Side-chain replacements in an antibody Fv modelled against a bacterial HPr domain-containing protein

The target is a bacterial HPr domain-containing protein, modelled with this sequence: MVIIRSFEITNRLGIHARVAAKLVETANRFKAEVSLEKDGVEVNGRSILSILALYCPQGSRLTICTEGVDAQEAMAALASLIAEKFGET

The starting Fv, numbered sequentially along its heavy (H:) and light (L:) chains, is: VH: QVQLVQSGAEVKKPGASVKVSCKASGYTFTKFNIHWVRQAPGQGLEWIGYISPKRDKTYYNQKFKNRVTMTRDTSTSTAYMELSRLRSEDTAVYYCARHYYEEDRFVNALDIWGQGTTLTVSS VL: DIQMTQSPSSLSASVGDRVTITCKASQSLIYDDTNILNWYQQKPGKAPKLLIYAADTLQSGVPSRFSGSGSGTDFTLTISPVQAEDFATYYCQQYLGEPLTFGAGTKLELK

Modelled complex:
């Protein structure tokens, strides 16, 4: 199953190195393929450097795609992480 | 227009292999996955697996995983399915189909199908 | 594996009739309020054609005499009124889980 969802990045600092690391750590818990997209540019959701290259300040719209046997669980975990603002303000 | 055009009919003996091609046109080949589905004479539809052309990743029905190989060539917009150690029970029409999906709509359907490739396995 | 049970296996109808075909899944097909269930039409010697996705959404170019309904485990394809070109075999298919599975098909025949 392929699941594609868009999210607004709402934490003040956006996606910086610590946030990218949390995204990768979360993605690594699942077998599903994980990709992130912004402004037509898609990157591997398991690469901290690739995620940082997207450049996602506060207010950015980030699209996440999960694909595979645990795509639902992977999306739920990533969505929860974003909803909690990565534990930031 | 969007279409998938498959290679022609094949006749094989038991124990041989077959490789079927599926050429896509009218859309960006790497945007959507390609599934393979077969239909034995007078029977229903059976899913074999799929390939993500962008990621070069394959997902096989467990029933076939030791005998099937799916590949693609992005320069020719063509997907391939190879089935090895053929048996008479592998006699079927083999279809490729595009897995269509959309952002935020959870669409997951096979929206465009190839014309089918008839495989006959007989001694 | 998610089993898909279609009924009836065949039925006869006249042009102008209303027909219904049912499909039952061995478990719920809901993801985030969407039913991951599709319907296909197949005429002899032809590839399947997508009619309906997400249980109730018509594919582009499909006539409005086709409709889908149901939720969870129980789904229905309705054709009203049946036209001459509608005599074919119909398959339901789930995409919630792997392997993807199809119903055994329902053959709609001219009475």
């Amino acid at each position: 199953m392929v699941i594609i969802r868009s999210f607004e990045i709402t934490n003040r600092l956006g996606i910086h190195a610590r946030v990218a690391a949390k995204l990768v750590e979360t993605a690594n818990r699942f077998k599903a393929e994980v990709s992130l997209e912004k402004d037509g540019v898609e990157v591997n959701g398991r690469s901290i450097l690739s995620i940082l290259a997207l450049y996602c300040p506060q207010g950015s719209r980030l699209t996440i795609c999960t694909e595979g046997v645990d795509a639902q669980e992977a999306m739920a975990a990533l969505a929860s992480l974003i909803a909690e603002k990565f534990g930031e303000t | 227009q969007v279409q998938l055009v498959q290679s022609g009919a094949e006749v094989k003996k038991p124990g041989a292999s077959v490789k079927v091609s599926c050429k896509a046109s009218g859309y960006t080949f790497t945007k959507f996955n390609i599934h393979w589905v077969r239909q034995a004479p007078g029977q229903g539809l059976e899913w074999i697996g799929y390939i993500s052309p962008k990621r070069d990743k394959t997902y096989y029905n467990q029933k076939f995983k030791n005998r099937v190989t799916m590949t693609r060539d992005t320069s020719t917009s063509t997907a391939y399915m190879e089935l090895s150690r053929l048996r008479s029970e592998d006699t079927a029409v083999y279809y490729c189909a595009r897995h269509y999906y959309e952002e935020d709509r959870f669409v997951n359907a096979l929206d465009i199908w190839g014309q089918g490739t008839t495989l006959t396995v007989s001694s | 594996d998610i089993q898909m049970t279609q009924s009836p296996s065949s039925l006869s109808a006249s042009v102008g009739d209303r027909v219904t075909i049912t499909c039952k899944a061995s478990q719920s097909l809901i993801y985030d309020d969407t039913n991951i269930l599709n319907w296909y039409q197949q005429k002899p010697g032809k590839a399947p054609k997508l009619l309906i996705y997400a249980a109730d959404t018509l594919q582009s170019g499909v006539p409005s005499r086709f409709s889908g309904s149901g939720s969870g485990t129980d789904f229905t394809l309705t054709i009203s009124p049946v036209q001459a070109e509608d005599f074919a075999t119909y398959y339901c298919q789930q995409y919630l889980g792997e392997p993807l599975t199809f119903g055994a098909g329902t053959k709609l025949e001219l009475k």

Nothing here was measured in a binding experiment; all structures and outcomes are computed predictions.

The first trial, L:Y31F, ranks about level with the starting design. This CDR-L1 tyrosine lies against M1, I3 and Q72 of the target (whose residues carry no prefix), and phenylalanine keeps the same neighbours. The ring seems to do the work, with little help from the hydroxyl. The starting design remains the running best.

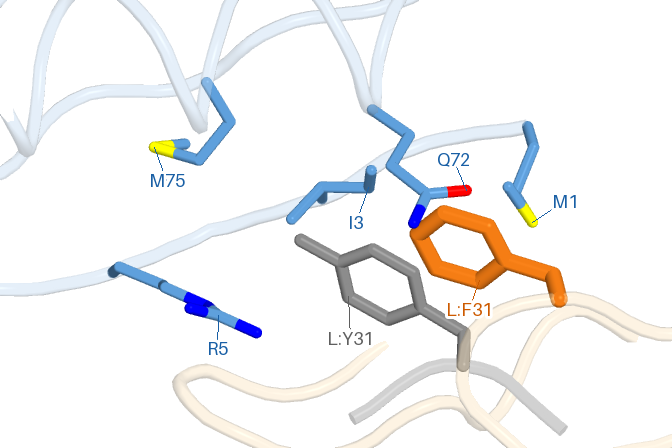
L:Y31F, with the old side chain in gray, the new one in orange and target residues M1, I3, R5, Q72 and M75 in blue. These views use one predicted model apiece and draw its polar contacts as dashes; the description keeps to bonds found in a majority of the models.

H:R55I, in trial 2, is a far poorer predicted binder. From CDR-H2, the arginine rests against target E33 and forms salt bridges with E42 and E67, so it sits in a distinctly acidic patch. With isoleucine there, the Fv can no longer be placed reliably on the target. A short hydrocarbon presumably lacks both the reach and the charge that those carboxylates call for, and the arginine stays.

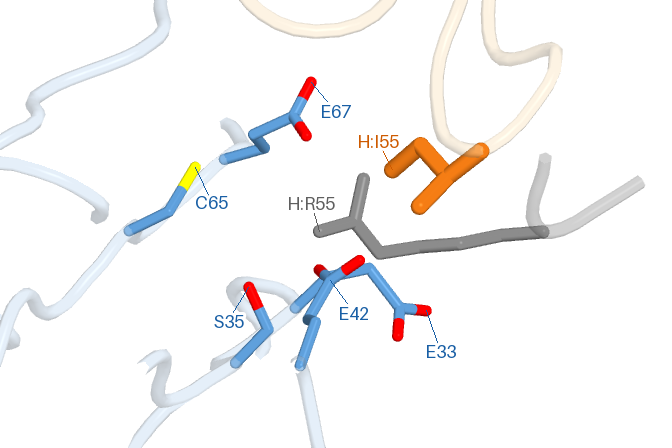
H:R55I with target residues E33, S35, E42, C65 and E67.

Trial 3, H:N108M, is expected to hurt badly. The CDR-H3 asparagine touches target M1 and hydrogen-bonds to the backbone of V2, at the very start of the target chain. Methionine has no amide with which to make that bond, which may be the trouble, although the variant complex is too uncertain to show where the longer side chain goes. The replacement is dropped.

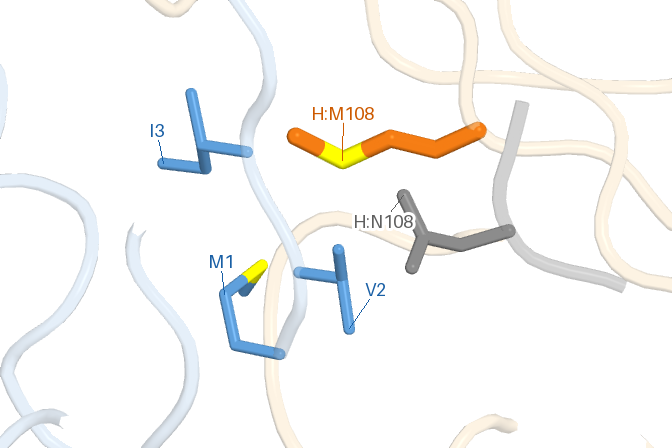
H:N108M beside target residues M1, V2 and I3.

In trial 4, H:Y50E ranks far worse than the running best. The tyrosine, in CDR-H2, leans on target E67 and makes a hydrogen bond to it, whereas the glutamate variant has no dependable binding geometry. The likely problem is that a ring bearing a hydrogen-bond donor gives way to a carboxylate, right beside another carboxylate. Tyrosine is retained.

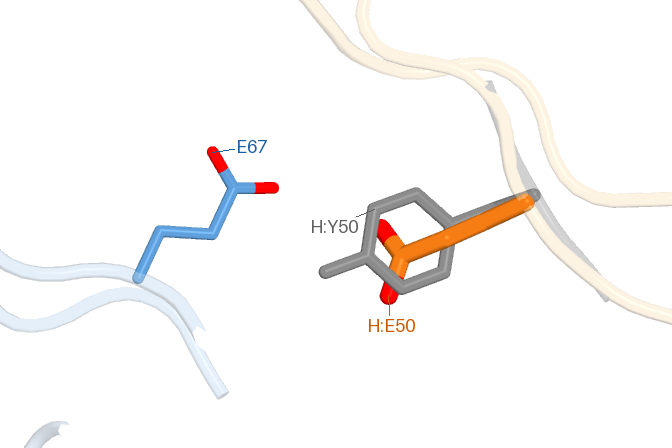
H:Y50E, laid onto the earlier design's pose, with target residue E67.

Trial 5 makes L:L96Y, which is expected to be a stronger binder. Leucine at this CDR-L3 position only grazes target M1 and Q72. Tyrosine settles against Q72, a helix residue, and hydrogen-bonds to it. A glutamine offers both a surface to lie along and an amide to pair with, so a longer side chain with a polar tip plausibly suits it better. L:L96Y is carried forward as the running best.

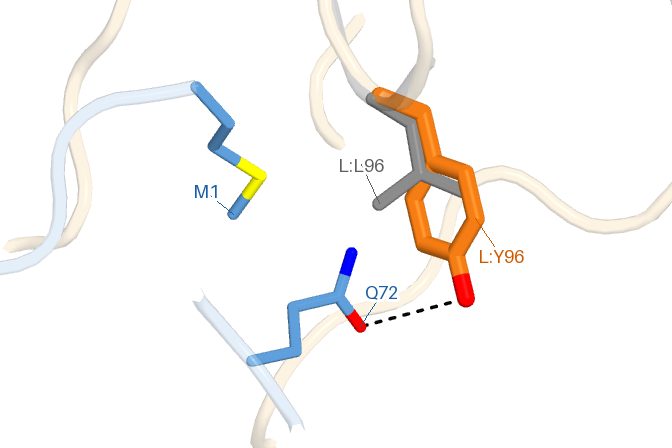
L:L96Y with target residues M1 and Q72.

H:S52N, added in trial 6, ranks better again. The CDR-H2 serine hardly reaches target E67, while asparagine, a little longer, forms a hydrogen bond with it. The surroundings adjust too: H:Y59 comes into contact with E67, and H:R55 no longer rests against E33. The simplest reading is that the E67 carboxylate benefits from another donor at the proper distance. The running best is now L:L96Y+H:S52N.

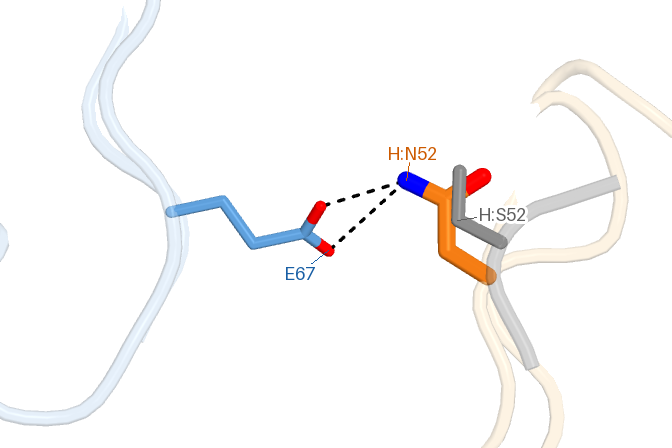
H:S52N beside target residue E67.

Trial 7, L:Y96E, leaves the ranking essentially unchanged. In the running best, the tyrosine hydrogen-bonds to target Q72 through both its backbone and its side chain, and also lies against it. Glutamate preserves the hydrogen bonding but gives up the packing, and L:Y31 loses touch with M1. Taken with the leucine result, this suggests that a polar partner for Q72 matters more here than an aromatic ring. The running best keeps its tyrosine.

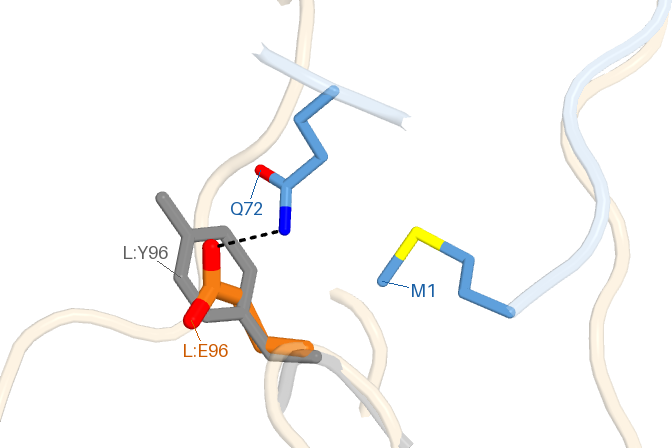
L:Y96E with target residues M1 and Q72.

Trial 8 puts H:N108M into the current running best, and it ranks far worse, as before. The asparagine still touches target M1 and bonds to the V2 backbone, and methionine again leaves the complex without a trustworthy arrangement. The gains at L:Y96 and H:N52 evidently cannot cover for it, so the asparagine stays.

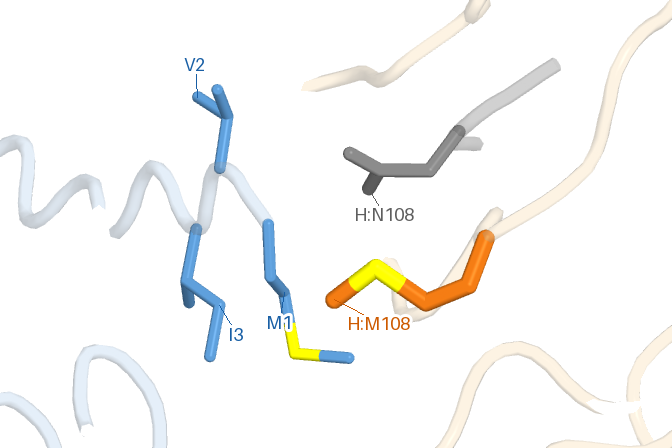
H:N108M with target residues M1, V2 and I3.

H:E103Y, in trial 9, is expected to be a much weaker binder. This CDR-H3 glutamate lies along target I4 and hydrogen-bonds to S6. Tyrosine keeps the I4 contact and adds one with T63, but the bond to S6 is gone. That bond may be worth more than the added surface, or the ring may be awkward to accommodate; the contacts alone do not fully account for so large a drop. The replacement is set aside.

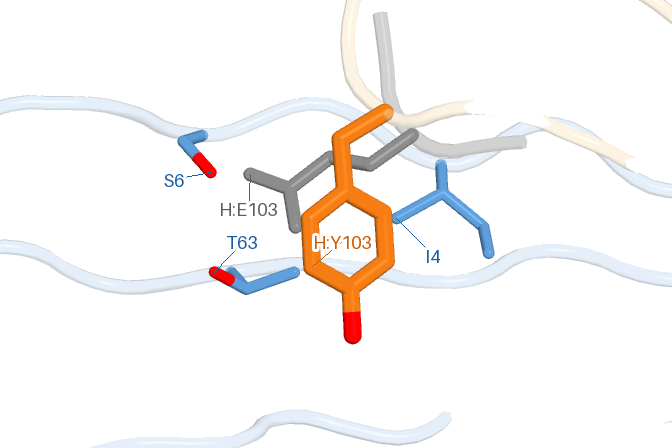
H:E103Y among target residues I4, S6 and T63.

In trial 10, H:D104R is a far poorer predicted binder than the running best. The aspartate, next along CDR-H3, pairs its backbone with that of target I4, much as neighbouring strands do in a sheet, while its side chain hydrogen-bonds to the backbone of S6. With arginine, the prediction settles on no convincing complex. A short carboxylate is well suited to accepting a bond from a backbone NH, and a long, positively charged donor probably cannot stand in for it. Aspartate is kept.

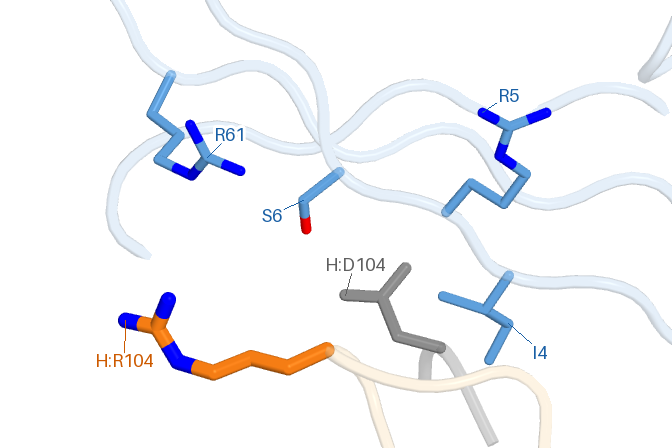
H:D104R with target residues I4, R5, S6 and R61.

Trial 11, H:H99Q, is expected to hurt. The histidine near the base of CDR-H3 sits against target V2, which glutamine merely brushes. H:D104 picks up a contact with R5, but that does not make up the difference. The flat, rigid ring probably gives the valine a better surface than a flexible amide side chain does, and the running best is unchanged.

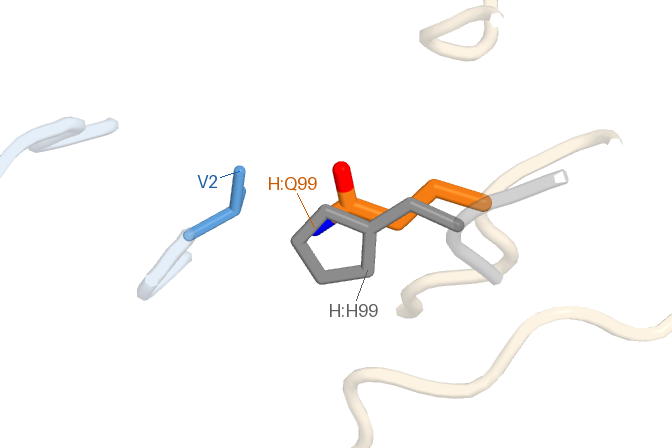
H:H99Q beside target residue V2.

L:Y95M, in trial 12, is a better predicted binder. The CDR-L3 tyrosine lies against target M1, and methionine makes only glancing contact with it. Elsewhere, H:Y59 comes away from E67 and L:Y96 loses its side-chain hydrogen bond to Q72. These are all losses, so the contacts do not explain the improvement. The replacement is carried forward, making the running best L:L96Y+H:S52N+L:Y95M.

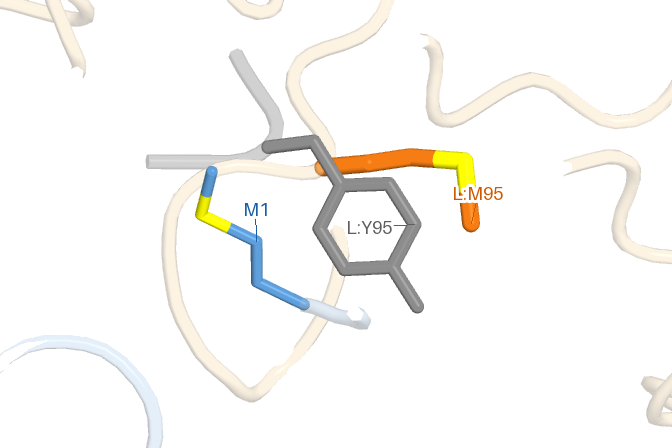
L:Y95M with target residue M1.

Trial 13 makes H:N33D, which ranks far worse. The CDR-H1 asparagine hydrogen-bonds to target E67, and with aspartate the placement of the Fv becomes unreliable. The two side chains are almost identical in shape, which points to chemistry as the cause: an amide that can donate to E67 becomes a carboxylate likely to repel it. This echoes H:Y50E, and the asparagine is retained.

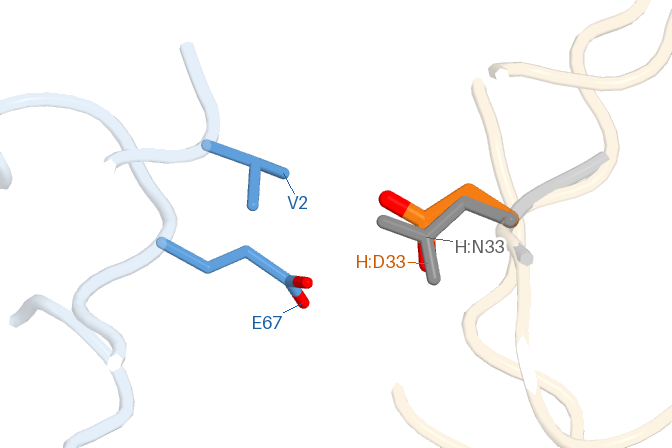
H:N33D, laid onto the earlier design's pose, with target residues V2 and E67.

In trial 14, H:K54E is expected to be a weaker binder. The CDR-H2 lysine forms a salt bridge with target E42, whereas glutamate finds no lasting partner on the target. Its neighbour H:R55 also loses its bridge to E42, and L:Y96 trades its backbone hydrogen bond to Q72 for one through the side chain. Reversing the charge appears to loosen this loop's hold on E42, so the lysine stays.

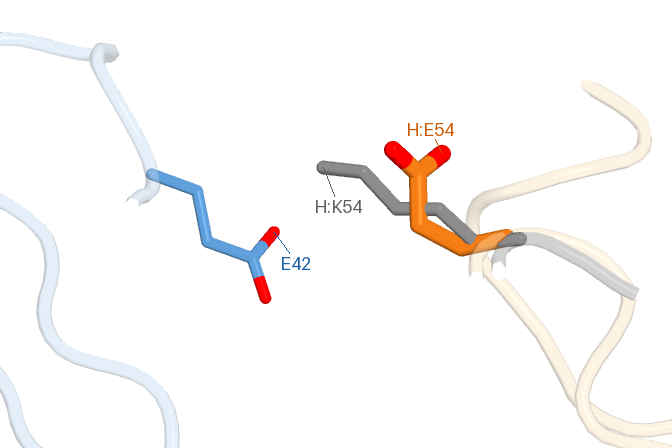
H:K54E beside target residue E42.

Trial 15, H:N108V, is expected to hurt a great deal. Where asparagine touches target M1 and bonds to the V2 backbone, valine makes no consistent contact, and both L:Y31 and L:I36 lose M1 as well. Hydrogen bonds appear from H:Y50 to E67 and from H:E103 to T63, and H:D104 moves against S6, without rescuing the design. Since both a long and a short hydrophobic side chain fare badly here, the missing amide is the likeliest common cause. Valine is not adopted.

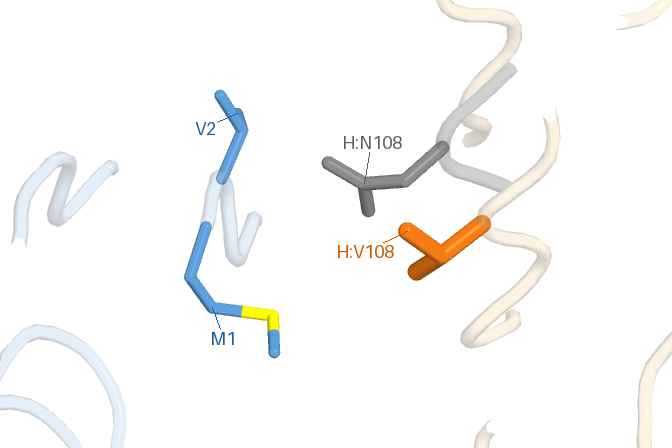
H:N108V with target residues M1 and V2.

The best design of the series is L:L96Y+H:S52N+L:Y95M, which ranks far better than the start and has a confidently predicted interface. Its sequence is: VH: QVQLVQSGAEVKKPGASVKVSCKASGYTFTKFNIHWVRQAPGQGLEWIGYINPKRDKTYYNQKFKNRVTMTRDTSTSTAYMELSRLRSEDTAVYYCARHYYEEDRFVNALDIWGQGTTLTVSS VL: DIQMTQSPSSLSASVGDRVTITCKASQSLIYDDTNILNWYQQKPGKAPKLLIYAADTLQSGVPSRFSGSGSGTDFTLTISPVQAEDFATYYCQQMYGEPLTFGAGTKLELK

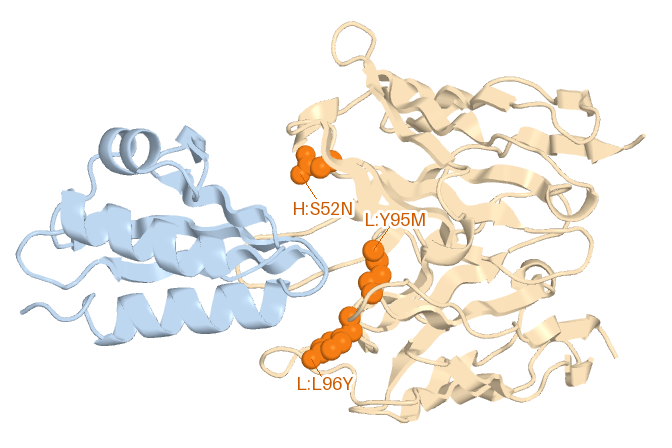
The whole final complex, with the target in pale blue, the binder in pale orange and the side chains that differ from the start as orange spheres.

What the predictions favor against this target is, first, a CDR-H3 that follows the N-terminal strand with well-placed hydrogen bonds. That means an amide at H:N108 for the V2 backbone, a short acceptor at H:D104 for S6 alongside main-chain pairing with I4, and glutamate at H:E103 for S6, even though it lies near the like-charged E37. Rings supply the packing around them: H:H99 against V2, H:Y101 against V2 and I4, and H:F106 against I3 and R5, although of these only the histidine is varied here. Hydrophobic replacements at H:N108, arginine at H:D104 and tyrosine at H:E103 are strongly disfavored, and glutamine at H:H99 less so.

Second, the predictions favor donors and positive charge facing the target's acidic patch. E67 is best served by asparagines at H:N33 and H:N52 with the ring of H:Y50 beside it, and E42 by the long basic side chains of H:K54 and H:R55. Acidic side chains at H:N33, H:Y50 or H:K54 are to be avoided, as is a short hydrophobic one at H:R55.

The light chain, covering target M1 and Q72, looks more forgiving. Either tyrosine or phenylalanine serves at L:31, methionine is preferred to tyrosine at L:95 for reasons the contacts leave open, and tyrosine or glutamate suits L:96, though only its backbone bond to Q72 persists in the final model. The predictions leave room to vary these positions, while favoring a close match of charge and hydrogen bonding on the heavy chain.